The target is agmatinase from Actinomycetota: MTEPRGPVDSSRVPRFAGPATFARLPRLDEVAGADVAVVGVPFDGGVSYRPGARFGPAAVREASRLLRPYHPGLDVSPFATQQVADAGDIAVNPFDIGEAIETIQDAAGSLQAEGTRLVTIGGDHTIALPLLRAAARRHGPVAVLHFDAHLDTWDTYFGAEHTHGTPFRRAVEEGIVDTSALSHVGTRGPLYGKQDLTEDEKLGFGIVTSADVYRRGADEVADQLRQRIGDRPLYISIDIDCLDPAHAPGTGTPRRAA

The starting binder is a nanobody, numbered sequentially along its chain: QVQLVESGGALVQPGGSLRLSCAASGFTISDYALRWYRQAPGKEREWVAGIGSFDGSKSYEDSVEGRFTISRDDARNTVYLQMNSLKPEDTAVYYCAAPRGEINILGPTYWGQGTQVTVSS

Computed backbone of the complex, before any changes:
Amino acid sequence: MTEPRGPVDSSRVPRFAGPATFARLPRLDEVAGADVAVVGVPFDGGVSYRPGARFGPAAVREASRLLRPYHPGLDVSPFATQQVADAGDIAVNPFDIGEAIETIQDAAGSLQAEGTRLVTIGGDHTIALPLLRAAARRHGPVAVLHFDAHLDTWDTYFGAEHTHGTPFRRAVEEGIVDTSALSHVGTRGPLYGKQDLTEDEKLGFGIVTSADVYRRGADEVADQLRQRIGDRPLYISIDIDCLDPAHAPGTGTPRRAA
Amino acid sequence: QVQLVESGGALVQPGGSLRLSCAASGFTISDYALRWYRQAPGKEREWVAGIGSFDGSKSYEDSVEGRFTISRDDARNTVYLQMNSLKPEDTAVYYCAAPRGEINILGPTYWGQGTQVTVSS
């Protein structure tokens, strides 16, 4: 068994130099196969407020140069135990949401045909629908763990079926998610109406607010979620909006700290 | 112009062996990871094996590991797939694939025409 090729050795190549890939990992076209592919989706055509998510993949890759590959709190070295590779960006049409969704779905499916798990750097949450479709084709309906201040279960927004606020409702309607294991974590701030909460519950989402996480602590919430999800195939979505806006000023939807 | 031409497919009995070849032109195969895929009738194309560009590391889909061997001859710009202990479920059109250009790394985007492998009793 060949050992995974990890990030470029920082003792030999300073962190501000070397390849422009996530964590300075090898590219997908350099390795025989990958257990995990990191892929960017530079798309923000679904954001109605402060667009800029299309630059997220570049910004995250640049920041990842500072990443240290060992996490002492968790005692893990992710790049030492599995092959992770950077798959580049999915080139989407920034002016056609329907075409962009199809392109993302096709690209995700093609990458998964290599037997890899995807770590996707968005992009606004419009990209969740095509990613869920690709995941469900491989695994059947998947559980969803969604960390976000928003619910993203709206039916339509300004008459459009595919915006950053609609992807999880579309996913439920298409039968590509496991409605017994849907969770929203970190929900906070005002909603557009009471029916956002009741429609979300009708779709099967369990909601853990940011106040709940604060009061109960992360470990207790994690244990509850682990029990709900079990051994199901799982899609995890992390939106920077679930963080305090003072720590993440580039988010498209500012929120007060919880 | 990137071109990939597969050859060596044939009809064989279960337990038999074949060697597939993929001749590349228009790019240097040593610069890229190369992969073999297959597509059975009515099914989607699936990855079979890969060989890395920088260390010659090899990776295989679980169902073929131990039976198939990928290799390359950089001087001939050719990739091979040695297939041993063939089973009826290995029946498919086999394709080699390369990435699109130096910086288009979203998986393989150049495909050959394919070569038919049929395993039947």
């Amino acid at each position: 068994m060949t050992e995974p090729r990890g990030p470029v050795d920082s003792s030999r190549v300073p962190r501000f130099a070397g390849p422009a890939t996530f964590a300075r990992l090898p590219r997908l076209d350099e390795v025989a196969g990958a257990d995990v592919a990191v892929v960017g989706v530079p798309f923000d055509g679904g954001v109605s407020y402060r667009p800029g998510a299309r630059f997220g993949p570049a910004a995250v890759r640049e920041a990842s140069r500072l990443l240290r590959p060992y996490h002492p709190g968790l005692d893990v070295s992710p790049f030492a135990t599995q092959q992770v590779a950077d798959a580049g960006d999915i080139a989407v049409n920034p002016f056609d949401i329907g075409e962009a969704i199809e392109t993302i779905q096709d690209a995700a499916g093609s990458l998964q045909a290599e037997g890899t798990r995807l770590v996707t750097i968005g992009g606004d949450h419009t990209i969740a629908l095509p990613l869920l479709r690709a995941a469900a084709r491989r695994h059947g309906p998947v559980a969803v763990l969604h960390f976000d201040a928003h619910l993203d279960t709206w039916d339509t927004y300004f008459g459009a079926e595919h915006t950053h606020g609609t992807p999880f409702r579309r996913a439920v309607e298409e039968g590509i998610v496991d409605t017994s294991a849907l969770s929203h974590v970190g929900t906070r701030g005002p909603l557009y109406g009471k029916q956002d909460l009741t429609e979300d519950e009708k779709l099967g989402f369990g909601i853990v607010t940011s106040a709940d996480v604060y009061r109960r602590g992360a470990d207790e919430v994690a244990d509850q979620l682990r029990q709900r999800i079990g051994d199901r195939p799982l899609y995890i979505s992390i939106d920077i909006d679930c963080l305090d806006p003072a720590h993440a000023p580039g988010t498209g939807t500012p929120r007060r700290a919880a | 112009q990137v071109q990939l031409v597969e050859s060596g497919g044939a009809l064989v009995q279960p337990g038999g062996s074949l060697r597939l070849s993929c001749a590349a032109s228009g790019f240097t195969i040593s610069d890229y990871a190369l992969r073999w895929y297959r597509q059975a009738p009515g099914k989607e194309r699936e990855w079979v094996a890969g060989i890395g560009s920088f260390d010659g590391s090899k990776s295989y889909e679980d169902s073929v590991e131990g039976r198939f061997t990928i290799s390359r001859d950089d001087a001939r710009n050719t990739v091979y797939l040695q297939m041993n202990s063939l089973k009826p479920e290995d029946t498919a059109v086999y394709y080699c694939a390369a990435p699109r250009g130096e910086i288009n790394i979203l998986g393989p985007t150049y495909w050959g025409q394919g070569t038919q492998v049929t395993v039947s009793s």

Every complex here is a computed model, and every outcome is a prediction rather than a measurement.

We begin with Gly52Ser+Lys58Thr in the binder's CDR2, which ranks far better than the start. Gly52 only grazes the target, whereas Ser52 rests against target Val31. Thr58 makes no lasting contact, but binder Trp47 gains a hydrogen bond to the backbone of target Ala32. The serine may fill a small gap, though we cannot separate the two mutations. This variant becomes our template, the best design so far.

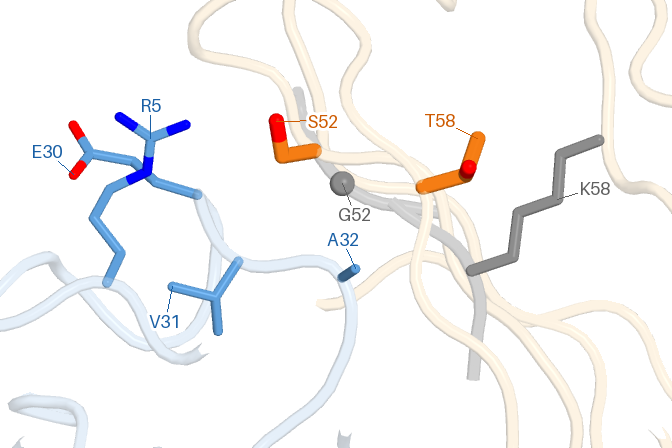
Gly52Ser+Lys58Thr beside target Glu30, Val31 and Ala32, with old side chains gray, new ones orange and target residues blue. In every panel, a dashed line is a polar contact in that particular model; only those that persist from model to model count as bonds in the text.

Gly50Ile+Gly101Arg scores far below that template. No reliable complex emerges, so we reason from the old contacts: Gly50 brushes target Ala32, and the Gly101 backbone hydrogen-bonds to target Asp29. Isoleucine may lack room, or arginine may sit poorly near target Arg27.

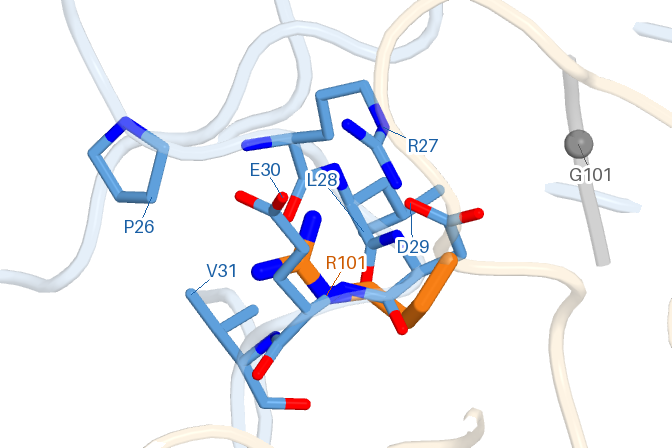
Gly101Arg laid onto the template's pose, near target Arg27 and Asp29.

Ser52Ala+Ser59Arg is predicted to be tolerated, ranking about level with the template. Ala52 still meets target Val31, suggesting that the serine hydroxyl is dispensable. Where Ser59 skims target Ala32, Arg59 bonds to the backbone of target Gly33 and forms a salt bridge with target Asp35. However, binder Pro99 loses its contact with target Asp29. The template stays.

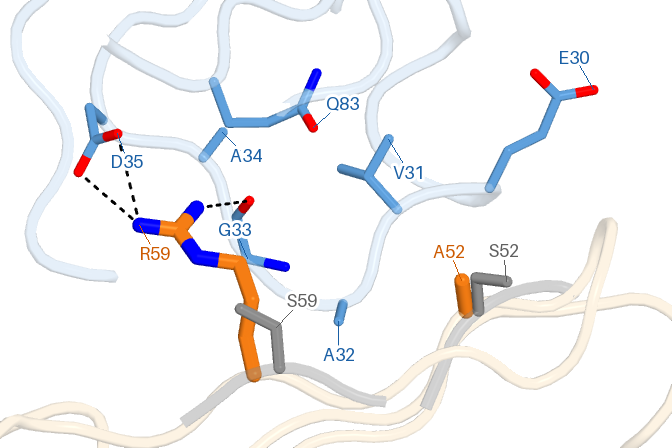
Ser52Ala+Ser59Arg with target Val31, Gly33 and Asp35.

With Asp55His+Ser57Phe, the nanobody is predicted to bind far more weakly, and its placement is uncertain. Asp55 pairs with target Arg5 in the template, and histidine cannot supply that negative charge. Phenylalanine also adds a large ring where Ser57 only brushes target Ala32. Either could be responsible.

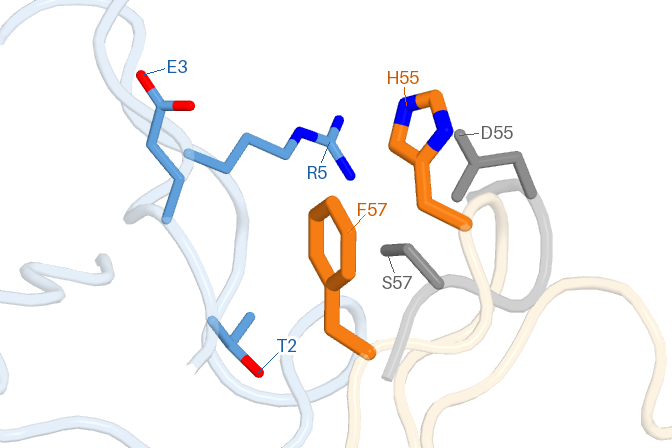
Asp55His+Ser57Phe with target Thr2, Glu3 and Arg5.

Our next trial, Ser59Ile+Pro99Ala, ranks far worse, again without a dependable model. Ser59 hardly engages the target, but Pro99 in CDR3 lies against target Asp29. Losing the rigid proline may loosen that loop, while branched isoleucine may fit badly where flexible arginine is accepted.

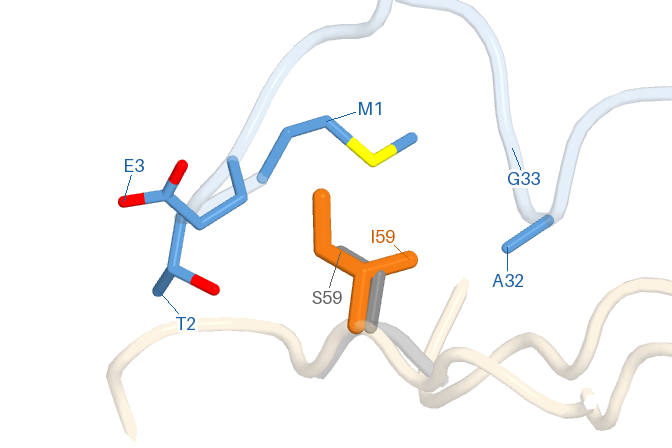
Ser59Ile laid onto the template's pose, near target Thr2, Ala32 and Gly33.

Arg35Ser+Ser52Asp is predicted to diminish binding sharply. Arg35 in CDR1 hydrogen-bonds to the backbone of target Leu28, Val31 and Ala32, and serine, far shorter, loses all those bonds. Asp52 gives up close contact with target Val31 and brings a negative charge near target Glu30. Binder Tyr37 and Gly101 lose hydrogen bonds too, so the disturbance appears to spread.

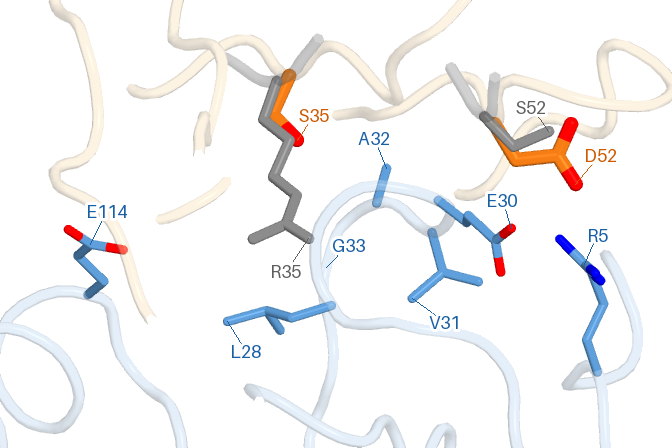
Arg35Ser+Ser52Asp with target Leu28, Glu30, Val31 and Ala32.

Ser59Gly+Thr109Pro scores below the template. Binder position 59 skims target Ala32 either way. Thr109, however, leans on target Glu114 and hydrogen-bonds to it, while proline has no hydrogen bond donor and makes only glancing contact. Binder Tyr37 shifts its bond from that glutamate's backbone to its side chain, apparently without making up the loss.

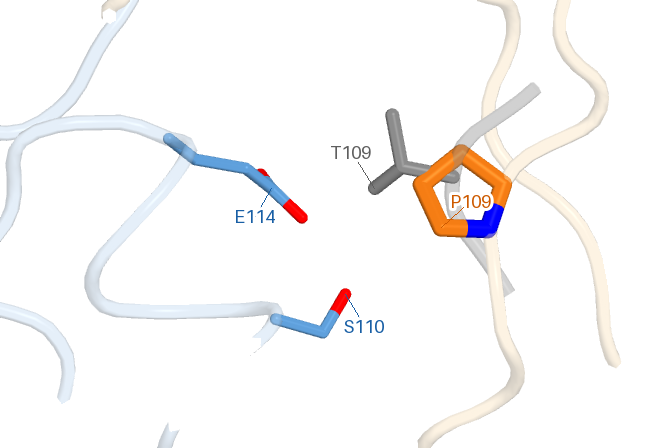
Thr109Pro beside target Ser110 and Glu114.

For Ser52Thr+Asp55Asn, the prediction is weaker binding. Thr52 touches target Ala32 as well as Val31, but neighboring binder Ser53 loses its backbone bond to target Glu30, perhaps because the extra methyl nudges the loop. Asn55 keeps the shape of aspartate without its charge, and the salt bridge to target Arg5 disappears.

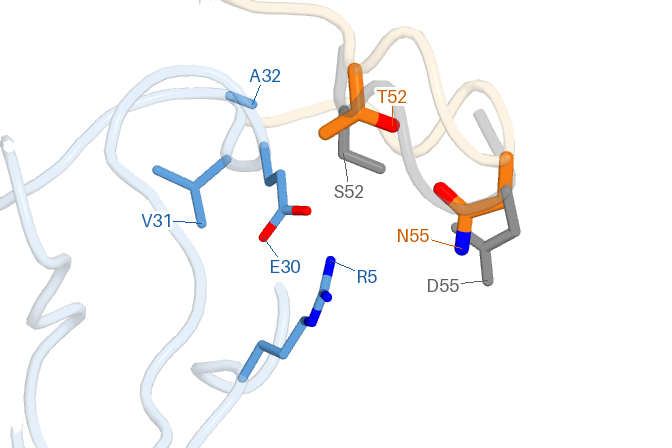
Ser52Thr+Asp55Asn with target Arg5, Glu30, Val31 and Ala32.

Phe54Lys+Pro99Leu is predicted to be very damaging, and yields no trustworthy pose. In the template, the Phe54 ring lies against target Arg5 and Glu30, so lysine would put a positive charge beside an arginine. Leucine replaces the proline at target Asp29 and may alter the shape of CDR3.

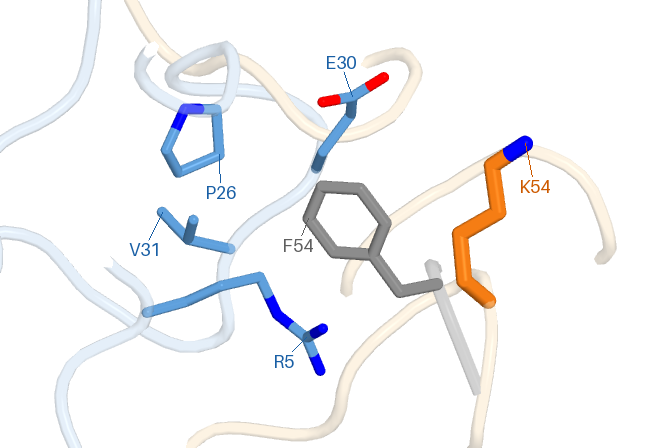
Phe54Lys laid onto the template's pose, near target Arg5 and Glu30.

Ser53Val+Asp55Tyr ranks far worse, and the binder cannot be placed with confidence. Tyrosine removes the charge that pairs with target Arg5. Ser53 bonds to target Glu30 backbone to backbone, which valine could do in principle, but its branching may disfavor the required loop shape.

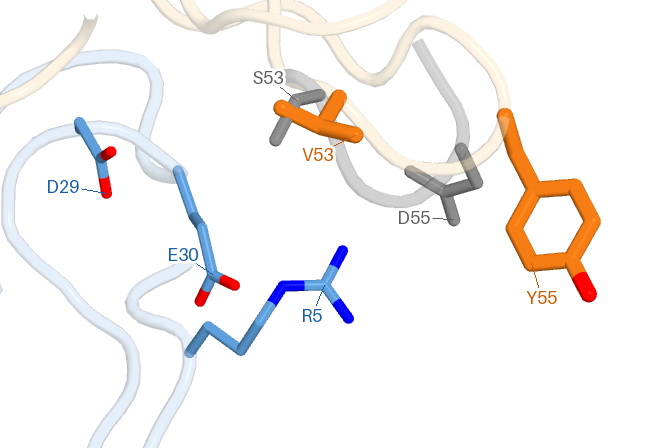
Ser53Val+Asp55Tyr laid onto the template's pose, near target Arg5 and Glu30.

In CDR3, Pro99His+Leu106Asn scores far below the template. Pro99 normally meets target Asp29, while Leu106 nestles against target Ala87 and Leu111 and shares a backbone bond with target Asp89. Neither replacement holds a contact, and the binder adopts a different pose. Polar asparagine probably suits that nonpolar patch poorly, though the lost proline may matter as much.

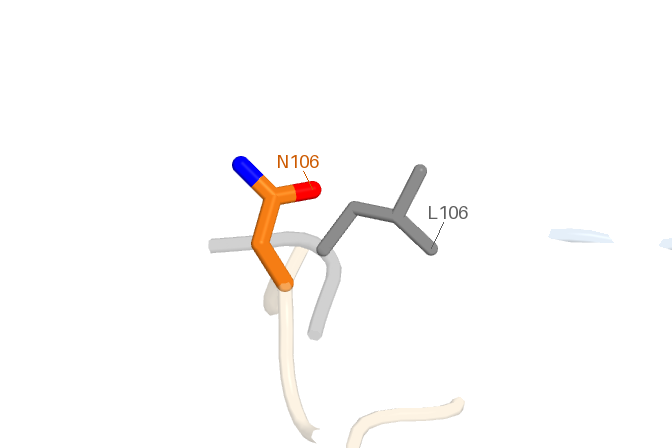
Leu106Asn with the old binder laid onto the new pose, and no target residue near enough to draw.

Ser52Met+Ser57Met is predicted to bind much more weakly, with no reliable complex to inspect. Ser52 already sits against target Val31, and Ser57 lies near target Ala32. Long methionines could crowd CDR2 away from this stretch.

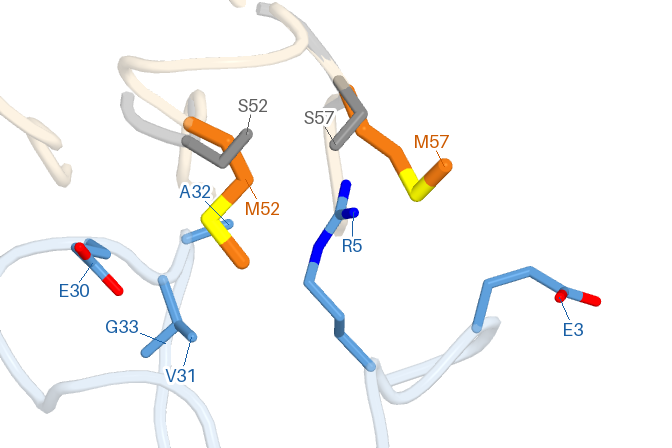
Ser52Met+Ser57Met laid onto the template's pose, near target Arg5, Val31 and Ala32.

Gly101Leu+Ile103Gly is predicted to boost binding. Leu101 keeps the backbone bond to target Asp29 and adds a side chain that settles against target Arg27, Asp29 and Ala87. Ile103 has no stable contact, whereas the Gly103 backbone bonds to target Arg27, perhaps because glycine lets the loop turn closer. Binder Ile105 also reaches target Ala91, while binder Leu106 lets go of target Ala87. Both mutations enter the new template, and we cannot credit either alone.

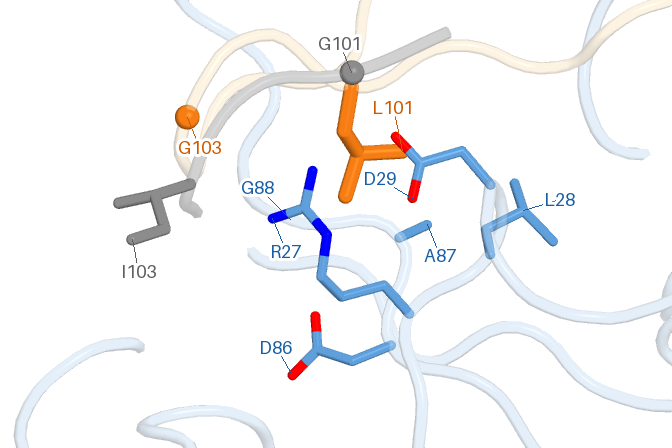
Gly101Leu+Ile103Gly with target Arg27, Asp29 and Ala87.

On this template, Ser57Met+Leu101Phe ranks worse. Met57, like the serine, only grazes target Ala32. Phe101 adds contact with target Leu28 but loses the backbone bond to target Asp29, and binder Glu65 loses its bond to target Met1. The ring may be too bulky to leave the backbone in place, although the methionine could share the blame.

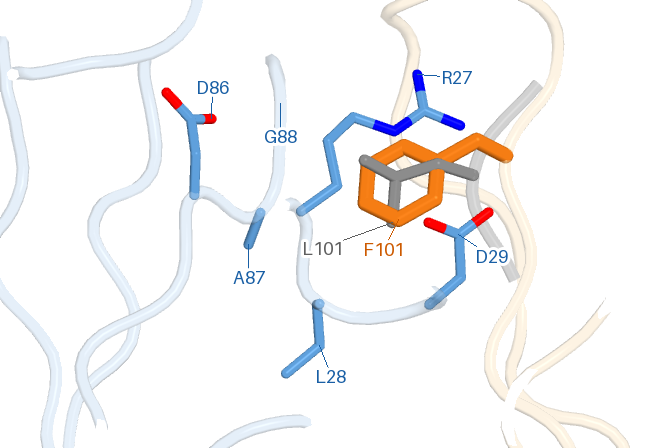
Leu101Phe with target Arg27, Leu28, Asp29 and Ala87.

The best design therefore carries Gly52Ser+Lys58Thr+Gly101Leu+Ile103Gly, has a confidently modeled interface and ranks far better than the start: QVQLVESGGALVQPGGSLRLSCAASGFTISDYALRWYRQAPGKEREWVAGISSFDGSTSYEDSVEGRFTISRDDARNTVYLQMNSLKPEDTAVYYCAAPRLEGNILGPTYWGQGTQVTVSS

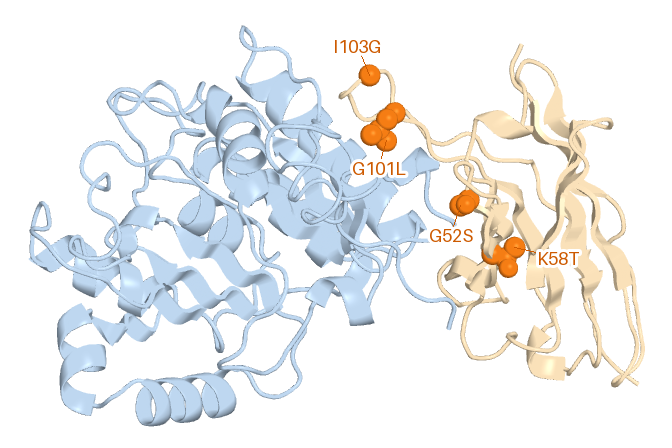
The whole final complex, with the target pale blue, the binder pale orange and side chains that differ from the start as orange spheres.

So what does this target want? The predictions favor a binder that grips the target loop from Arg27 to Gly33, largely through backbone hydrogen bonds. Binder Ala33, Trp47, Ser53 and the long donor side chain of Arg35 supply that grip. To either side, aromatic binder Phe54 meets target Arg5, and the hydroxyl-bearing binder Tyr37 and Thr109 hold target Glu114.

In the binder's CDR2, the predictions favor serine or alanine at 52 and aspartate at 55, although its salt bridge is not among the final contacts. In CDR3 they favor proline at 99, leucine at 101, glycine at 103 and a nonpolar leucine at 106 against target Leu111.

Because the mutations come in pairs, each preference remains an inference. With that caution, the predictions argue against bulk or charge at binder position 52, lysine at 54, shortening Arg35, and any side chain that buys extra contact at the price of a backbone hydrogen bond.